The binder studied here covers a mixed surface on the sulfur carrier subunit of molybdopterin synthase from Planctomycetota. That surface joins hydrophobic strand residues, an aromatic and glycine-bearing loop, a short helix and the chain's C-terminal tail, with several charged residues along the way.

The target sequence is: MVVQVLLFGPQARLVGSPSLPVEILEDRITAARVLATLAESVPQLAASLPASRLAVNHEFAESHTPIKPGDEVALIGMVSGG

The starting binder, a nanobody of 121 residues, is: QVQLVESGGGSVQAGGSLRLSCAASGVTGDIFAMGWFRQAPGKQREFVAAIFDPPGSTYYADSVKGRFTITRDNAKNTMYLQMDSLKPEDTAVYYCNAEEEDEDDGPKMYWGQGTQVTVSS

Predicted complex (target, then binder):
Amino acid sequence: MVVQVLLFGPQARLVGSPSLPVEILEDRITAARVLATLAESVPQLAASLPASRLAVNHEFAESHTPIKPGDEVALIGMVSGG
Amino acid sequence: QVQLVESGGGSVQAGGSLRLSCAASGVTGDIFAMGWFRQAPGKQREFVAAIFDPPGSTYYADSVKGRFTITRDNAKNTMYLQMDSLKPEDTAVYYCNAEEEDEDDGPKMYWGQGTQVTVSS
Repeated sequence: MVVQVLLFGPQARLVGSPSLPVEILEDRITAARVLATLAESVPQLAASLPASRLAVNHEFAESHTPIKPGDEVALIGMVSGG
Repeated sequence: QVQLVESGGGSVQAGGSLRLSCAASGVTGDIFAMGWFRQAPGKQREFVAAIFDPPGSTYYADSVKGRFTITRDNAKNTMYLQMDSLKPEDTAVYYCNAEEEDEDDGPKMYWGQGTQVTVSS
């Protein structure tokens, strides 16, 4: 499944795009799995991810929150350095 | 260079309402995301709300969901935060944030100077 992740704040700047496609080949997809995949496959984000959270369908997700096809997913930095 | 100016802060009693504004000037690209962060004394600046346009989606921190509403007037490059049912824990300096996509340089991020919100019990 490909999850289109909207990027806000420092994450969009680091990647150079307002969004990022994330491909996950597993049957069960959770917010934690998306974050782990971002950390593994998108080195530009690795340093900022510990202070970031996913939102799913306009709500911040817990680690176990499931992600389905068609869900809107955003990565949001929860604290700002600076 | 984009400049962001916050307004609408002030003092209010618990249960009250305030409306914050963030006006963007000097915009030469497309502002695709705007949002609010807040910083209480002794704490890190934390996320409050964001709006992406496109597609127009809004996001809220759990602590403000159902009480705060973010909107944007794209014609004026102005964002608003309606804050209802205010609590003393909402006391903070509120900063607006915007991201502009520039054809040559990619996304750029800007911060406002902040506006104080004080909620008395």

Residues are numbered sequentially along each chain, not by an antibody scheme. All structures and binding outcomes here are computed rather than measured.

In the starting model, the binder's Ala33, Phe37, Phe47, Ala50, Phe52 and Glu99 surround the target's Phe8. The binder's CDR2 lies across the target's strands, its CDR3 runs beside the helix, and its framework meets the tail. Each mutant is compared with the baseline, the best design up to that point, which at first is the starting nanobody.

## Ser57 to aspartate

S57D alters a CDR2 serine that touches the target's His58 and hydrogen-bonds to its Glu72. Relative to the baseline, the change is likely detrimental to binding. The mutant cannot be placed on the target with confidence, so its contacts are unknown. A plausible cause is that a hydroxyl able to donate a hydrogen bond to Glu72 becomes a carboxylate that repels it.

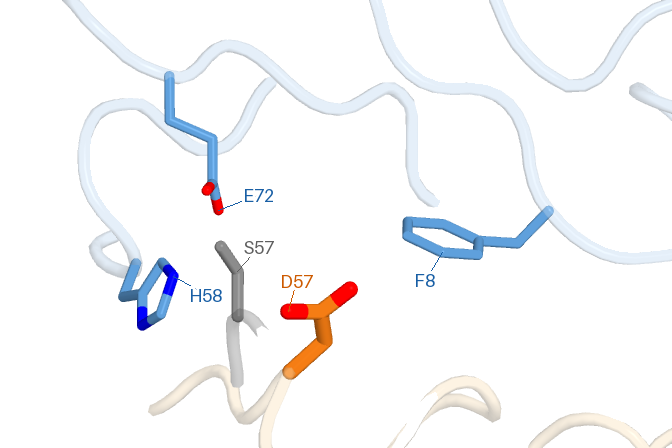
S57D near the target's Phe8, His58 and Glu72, with the old side chain in gray, the new one in orange and target residues in blue. Dashes in these pictures mark polar contacts in a single prediction; the discussion ignores those that don't recur across predictions.

## Glu99 to tyrosine

E99Y replaces a CDR3 glutamate that lies against the target's Phe8 and Gly9 and hydrogen-bonds to the Gly9 backbone. The prediction places this mutant below the baseline. No reliable pose emerges. A rigid ring may be too bulky for a position so close to the target's main chain.

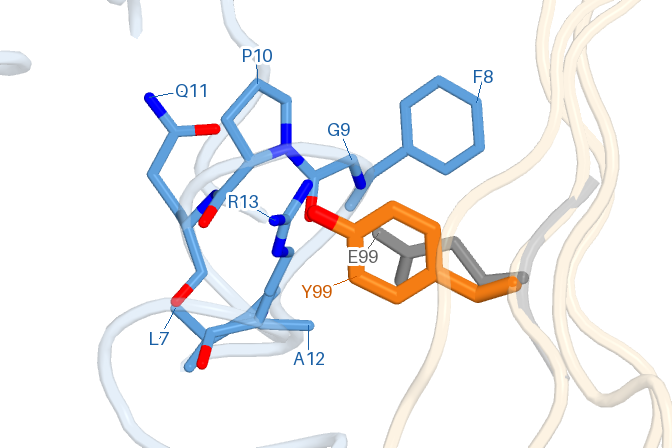
E99Y laid onto the earlier pose, beside the target's Phe8, Gly9 and Pro10.

## Asn97 to lysine

N97K changes a residue at the base of CDR3 that only grazes the target's Phe8. In the model, this mutant looks like a step backward. Its position on the target is uncertain, and so faint an original contact explains little. Lysine may bring an unpaired charge into the hydrophobic surroundings of Phe8.

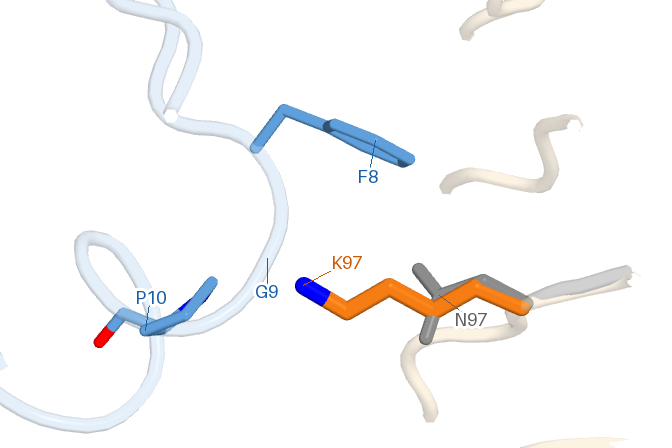
N97K laid onto the earlier pose, near the target's Phe8, Gly9 and Pro10.

## Tyr59 to glutamine

Y59Q replaces a CDR2 tyrosine that covers the target's Ala55, His58, Ala74 and Ile76 and hydrogen-bonds to its Glu72. The computed result is weaker binding, with no dependable pose to inspect. Glutamine can still form hydrogen bonds, but it probably makes a poor cover for the alanines and isoleucine beneath it.

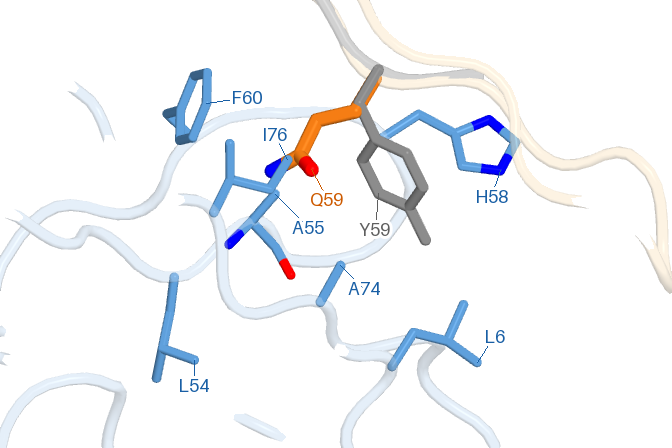
Y59Q laid onto the earlier pose, over the target's Ala55, His58, Ala74 and Ile76.

## Phe32 to tyrosine

F32Y adds a hydroxyl to a CDR1 ring that rests on the target's Ala12 and Pro18. Little or no effect on affinity is expected, and the baseline stays. The mutant's pose is uncertain, so the tie has no firm structural explanation. The two rings may simply serve about equally well here.

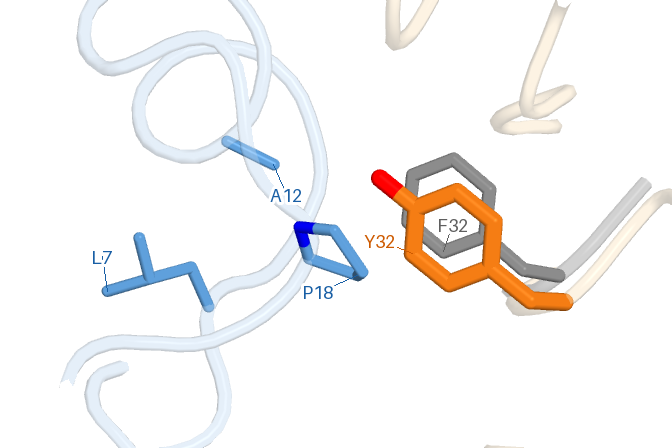
F32Y beside the target's Leu7, Ala12 and Pro18.

## Ala50 to arginine

A50R puts a long, charged side chain in place of a CDR2 alanine that touches the target's Phe8. The predicted grip on the target loosens, and the complex has no trustworthy pose. Alanine's small size probably leaves room for the Phe8 ring, which arginine would crowd.

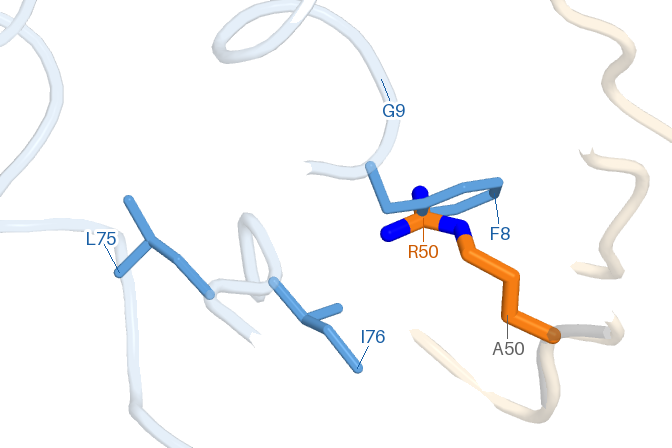
A50R laid onto the earlier pose, near the target's Phe8, Gly9 and Ile76.

## Glu99 to aspartate

E99D shortens the CDR3 acid that contacts the target's Phe8 and Gly9 and bonds to the Gly9 backbone. This change is likely beneficial for binding, and the mutant becomes the baseline.

Asp99 keeps the hydrogen bond and the Phe8 contact, though it no longer presses against Gly9. Elsewhere, the binder's Phe52 now reaches the target's Ala74. With one fewer methylene, aspartate may make the same bond with less crowding and less flexibility to give up.

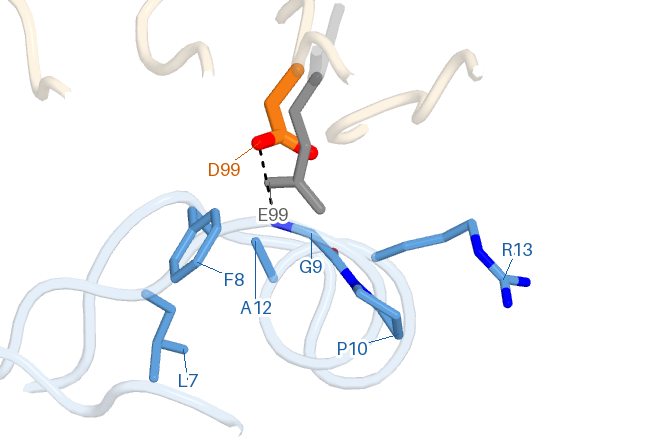
E99D beside the target's Phe8, Gly9, Pro10 and Ala12.

## Tyr59 to arginine

Y59R changes the CDR2 tyrosine that lies over the target's Ala55, His58 and Ala74 and bonds to its Glu72. The calculation puts this mutant far below the baseline and finds no convincing pose. Arginine could in principle pair with Glu72, but placing a charge over a largely nonpolar patch apparently costs more. Glutamine's result points the same way.

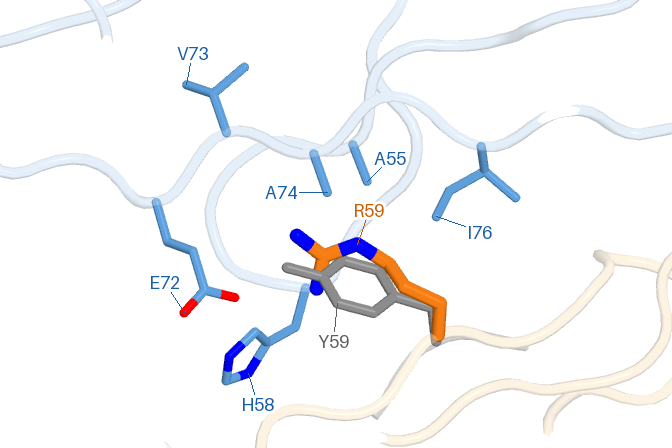
Y59R laid onto the earlier pose, near the target's Ala55, His58, Glu72 and Ile76.

## Pro107 to valine

P107V replaces a CDR3 proline that, in the baseline, touches the target's Ala12, Gly16 and Ser17. As modelled, the mutant looks like a large improvement, and it is carried forward together with E99D.

Val107 keeps those partners and adds the target's Arg13. The binder's Met109 also reaches Arg13, and its Asn97 meets the target's Phe8. In exchange, the binder's Phe52 leaves Ala74 and its Asp99 leaves Phe8. Valine's compact branch seems to fit the end of the helix, and removing proline's backbone constraint may help CDR3 settle there.

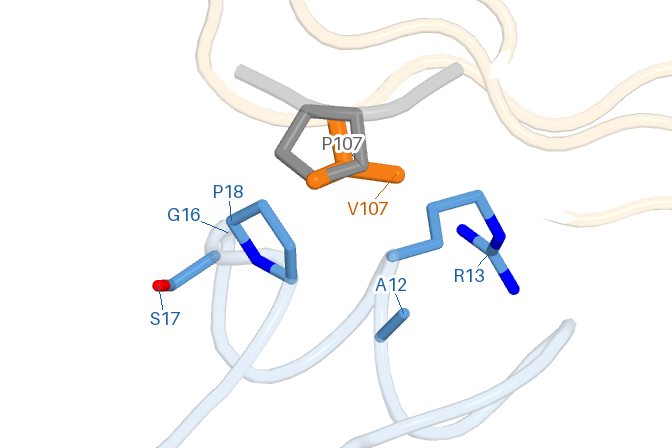
P107V against the target's Ala12, Arg13, Gly16 and Ser17.

## Met109 to aspartate

M109D swaps an acid for the CDR3 methionine that lies along the target's Gly9, Pro10 and Arg13. Much weaker binding is computed.

Asp109 still touches Gly9 and forms a salt bridge with Arg13, but it loses Pro10. The binder's Ala33 and Asn97 also part from the target's Phe8, and its Gln44 from the target's Val79. An exposed salt bridge competes with water, and this one probably cannot repay the lost hydrophobic contact.

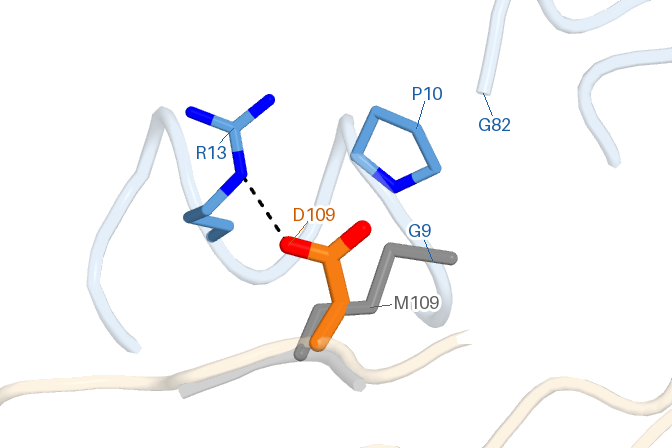
M109D near the target's Gly9, Pro10 and Arg13.

## Val107 to lysine

V107K changes the CDR3 valine seated among the target's Ala12, Arg13, Gly16 and Ser17. The expected effect on affinity is strongly detrimental.

Lys107 keeps Gly16 and Ser17 and picks up the target's Pro18, but lets go of Ala12 and Arg13. It seems to swing away from the helix, perhaps because it is too long and shares the positive charge of Arg13.

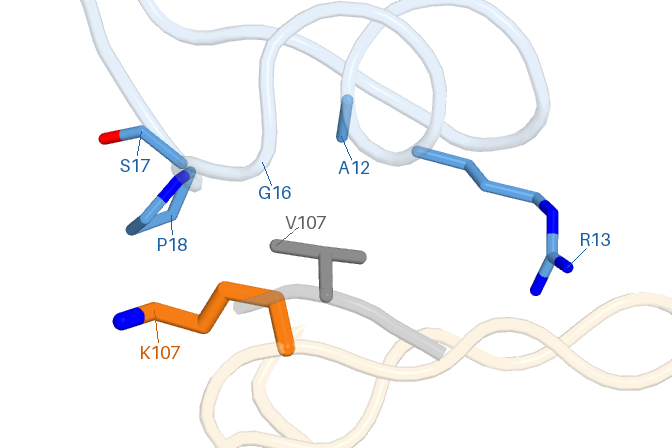
V107K beside the target's Ala12, Arg13, Gly16, Ser17 and Pro18.

## Asp99 to histidine

D99H replaces the CDR3 aspartate whose contact is now just its hydrogen bond to the target's Gly9 backbone. The modelled grip loosens sharply.

His99 also bonds to that backbone, and it touches both Phe8 and Gly9. However, the binder's Gln44 loses the target's Val79, and its Asn97 loses Phe8. The ring may nudge the partners out of register, and a neutral side chain may make a weaker bond. More local contact need not mean a better interface.

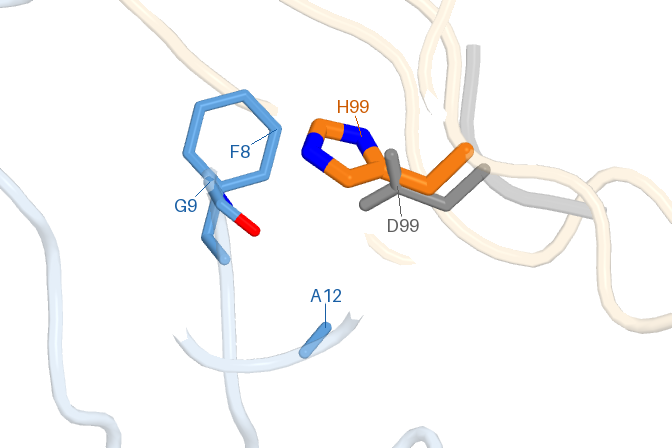
D99H next to the target's Phe8, Gly9 and Ala12.

## Phe52 to aspartate

F52D removes a CDR2 ring that nestles against the target's Leu6, Leu7, Phe8 and Ile76. The change is likely very detrimental to binding, and no credible pose is found. All of those partners are hydrophobic, so a short acid would presumably leave a gap while burying a charge.

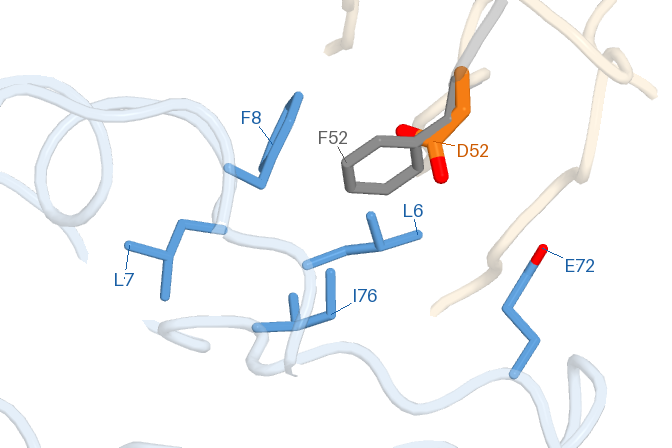
F52D laid onto the earlier pose, among the target's Leu6, Leu7, Phe8 and Ile76.

## Tyr59 to isoleucine

Y59I replaces the CDR2 tyrosine that contacts the target's Ala55, His58 and Ala74 and hydrogen-bonds to its Glu72. The prediction ranks this mutant above the baseline, so Y59I joins E99D and P107V.

Ile59 keeps Ala55 and trades the other partners for the target's Phe60 and Ile76, while the binder's Phe52 regains Ala74. The hydrogen bond therefore appears dispensable. Taken with the glutamine and arginine results, this suggests that hydrophobic fit matters most at this position.

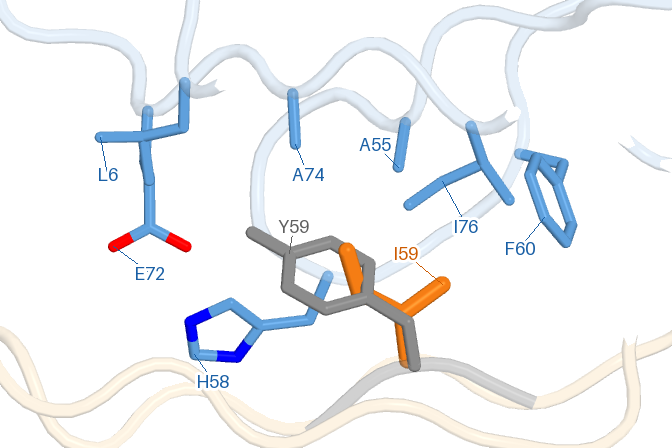
Y59I among the target's Ala55, Phe60, Glu72 and Ile76.

## Met109 to aspartate, with Ile59

M109D is now made in the baseline carrying Ile59, where the methionine still spans the target's Gly9, Pro10 and Arg13. In the model, this mutant looks like a large step backward.

This time Asp109 forms no salt bridge and merely brushes the target's tail at Val79, Ser80 and Gly81. The binder's Asn97 again loses the target's Phe8. The two Asp109 models disagree on where the acid sits, but both give up Pro10, which supports a hydrophobic role for the methionine.

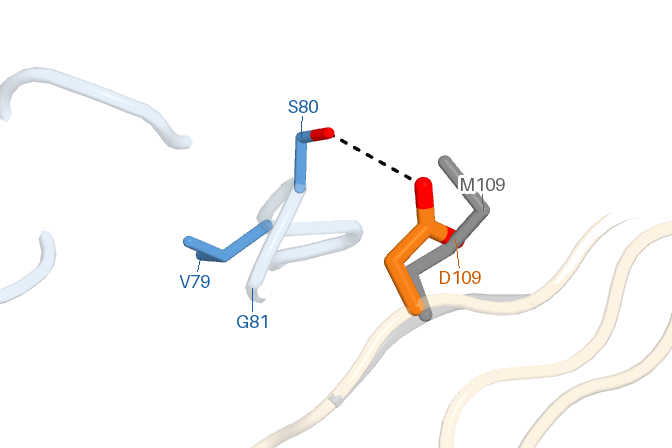
M109D near the target's Val79, Ser80 and Gly81, with the old binder laid onto the new pose.

## Phe52 to arginine

F52R replaces the CDR2 ring that now contacts the target's Leu6, Leu7, Phe8, Ala74 and Ile76. The computation gives weaker binding.

Arg52 stays against Leu6 and Phe8, reaches the target's Pro18, and hydrogen-bonds to the backbones of Leu7 and Pro18. It leaves Ala74 and Ile76, however. The binder's Ile59 gains contact with Phe8, but its Phe37, Phe47 and Asn97 all lose it. Arginine's long chain may replace part of the ring's surface, as aspartate cannot, yet the new bonds seem not to make up for the disrupted pocket around Phe8.

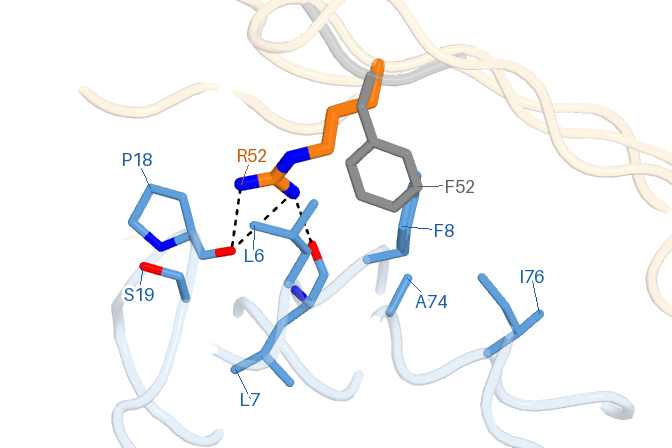
F52R near the target's Leu6, Leu7, Phe8 and Pro18.

## Val107 to leucine

V107L enlarges the CDR3 side chain that touches the target's Ala12, Arg13, Gly16 and Ser17. The predicted effect on affinity is detrimental.

Leu107 retains all of these partners and adds the target's Pro18. Meanwhile the binder's Phe32 loses Ala12 and its Asn97 loses the target's Phe8. Leucine has suitable chemistry, but its extra bulk probably pushes neighbouring binder residues off the surface.

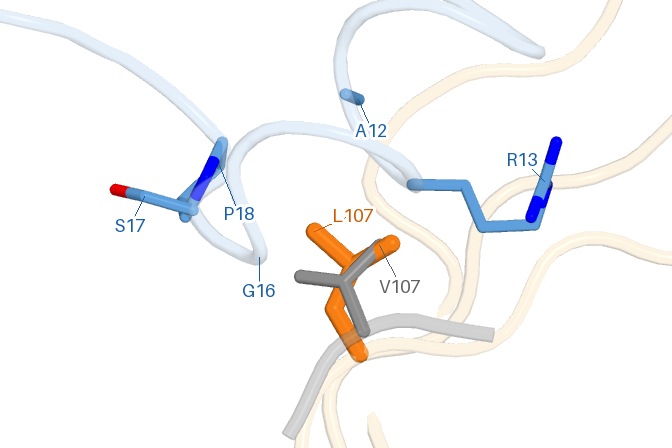
V107L against the target's Ala12, Arg13, Gly16, Ser17 and Pro18.

## Asp99 to tryptophan

D99W puts an indole in place of the CDR3 aspartate bonded to the target's Gly9 backbone. The computed grip slackens greatly, and the mutant has no well-defined pose. Along with tyrosine and histidine, this suggests that rings fit poorly here, while a short acid fits well.

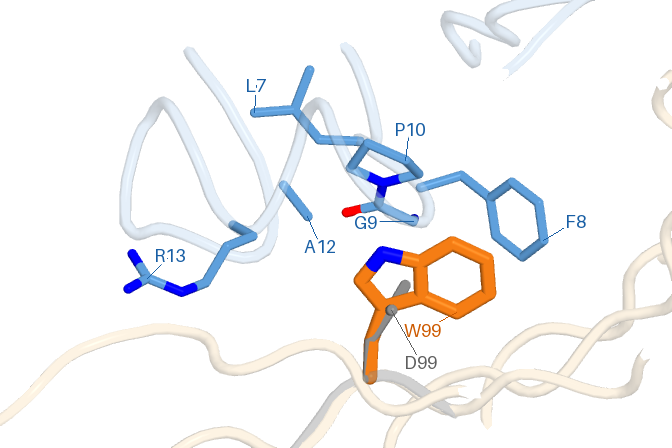
D99W laid onto the earlier pose, beside the target's Phe8, Gly9 and Pro10.

## What the predictions favor

The best design overall is Y59I/E99D/P107V. It is predicted to bind far better than the starting nanobody, and its interface is modelled with confidence.

Its sequence is: QVQLVESGGGSVQAGGSLRLSCAASGVTGDIFAMGWFRQAPGKQREFVAAIFDPPGSTIYADSVKGRFTITRDNAKNTMYLQMDSLKPEDTAVYYCNADEEDEDDGVKMYWGQGTQVTVSS

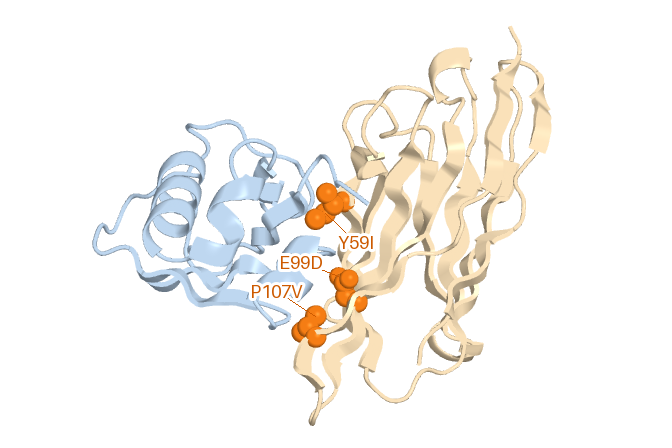
The whole final complex, with the target in pale blue, the binder in pale orange and the side chains changed by Y59I/E99D/P107V as orange spheres.

The predictions favor a snug, mostly hydrophobic pocket for the target's Phe8, lined by the binder's Ala33, Phe37, Phe47, Ala50, Phe52 and Asn97. Among the residues tried, this means a small side chain at binder position 50, an aromatic ring at 52 and no lysine at 97. Next door, the target's Ala55, Phe60 and Ile76 favor a branched hydrophobic residue at binder position 59.

Along the target's helix, the models prefer compact valine at binder position 107 and methionine at 109, covering Pro10, Ala12 and Arg13. The favored polar residues are short: the binder's Asp99 bonds to the target's Gly9 backbone, and its Ser57 to the target's His58 and Glu72.

Other contacts are modelled but untested by any change. The binder's Arg45, Phe47 and Trp111 hydrogen-bond to the target's tail backbone, and its Asp62 and Lys65 form salt bridges with the target's Arg53 and Glu59, respectively.

The predictions discourage an acid facing the target's Glu72, rings at binder position 99, longer side chains at 107 and charges over the hydrophobic patches. On this surface, a new salt bridge or hydrogen bond is not expected to pay if it disturbs the fit around the target's Phe8.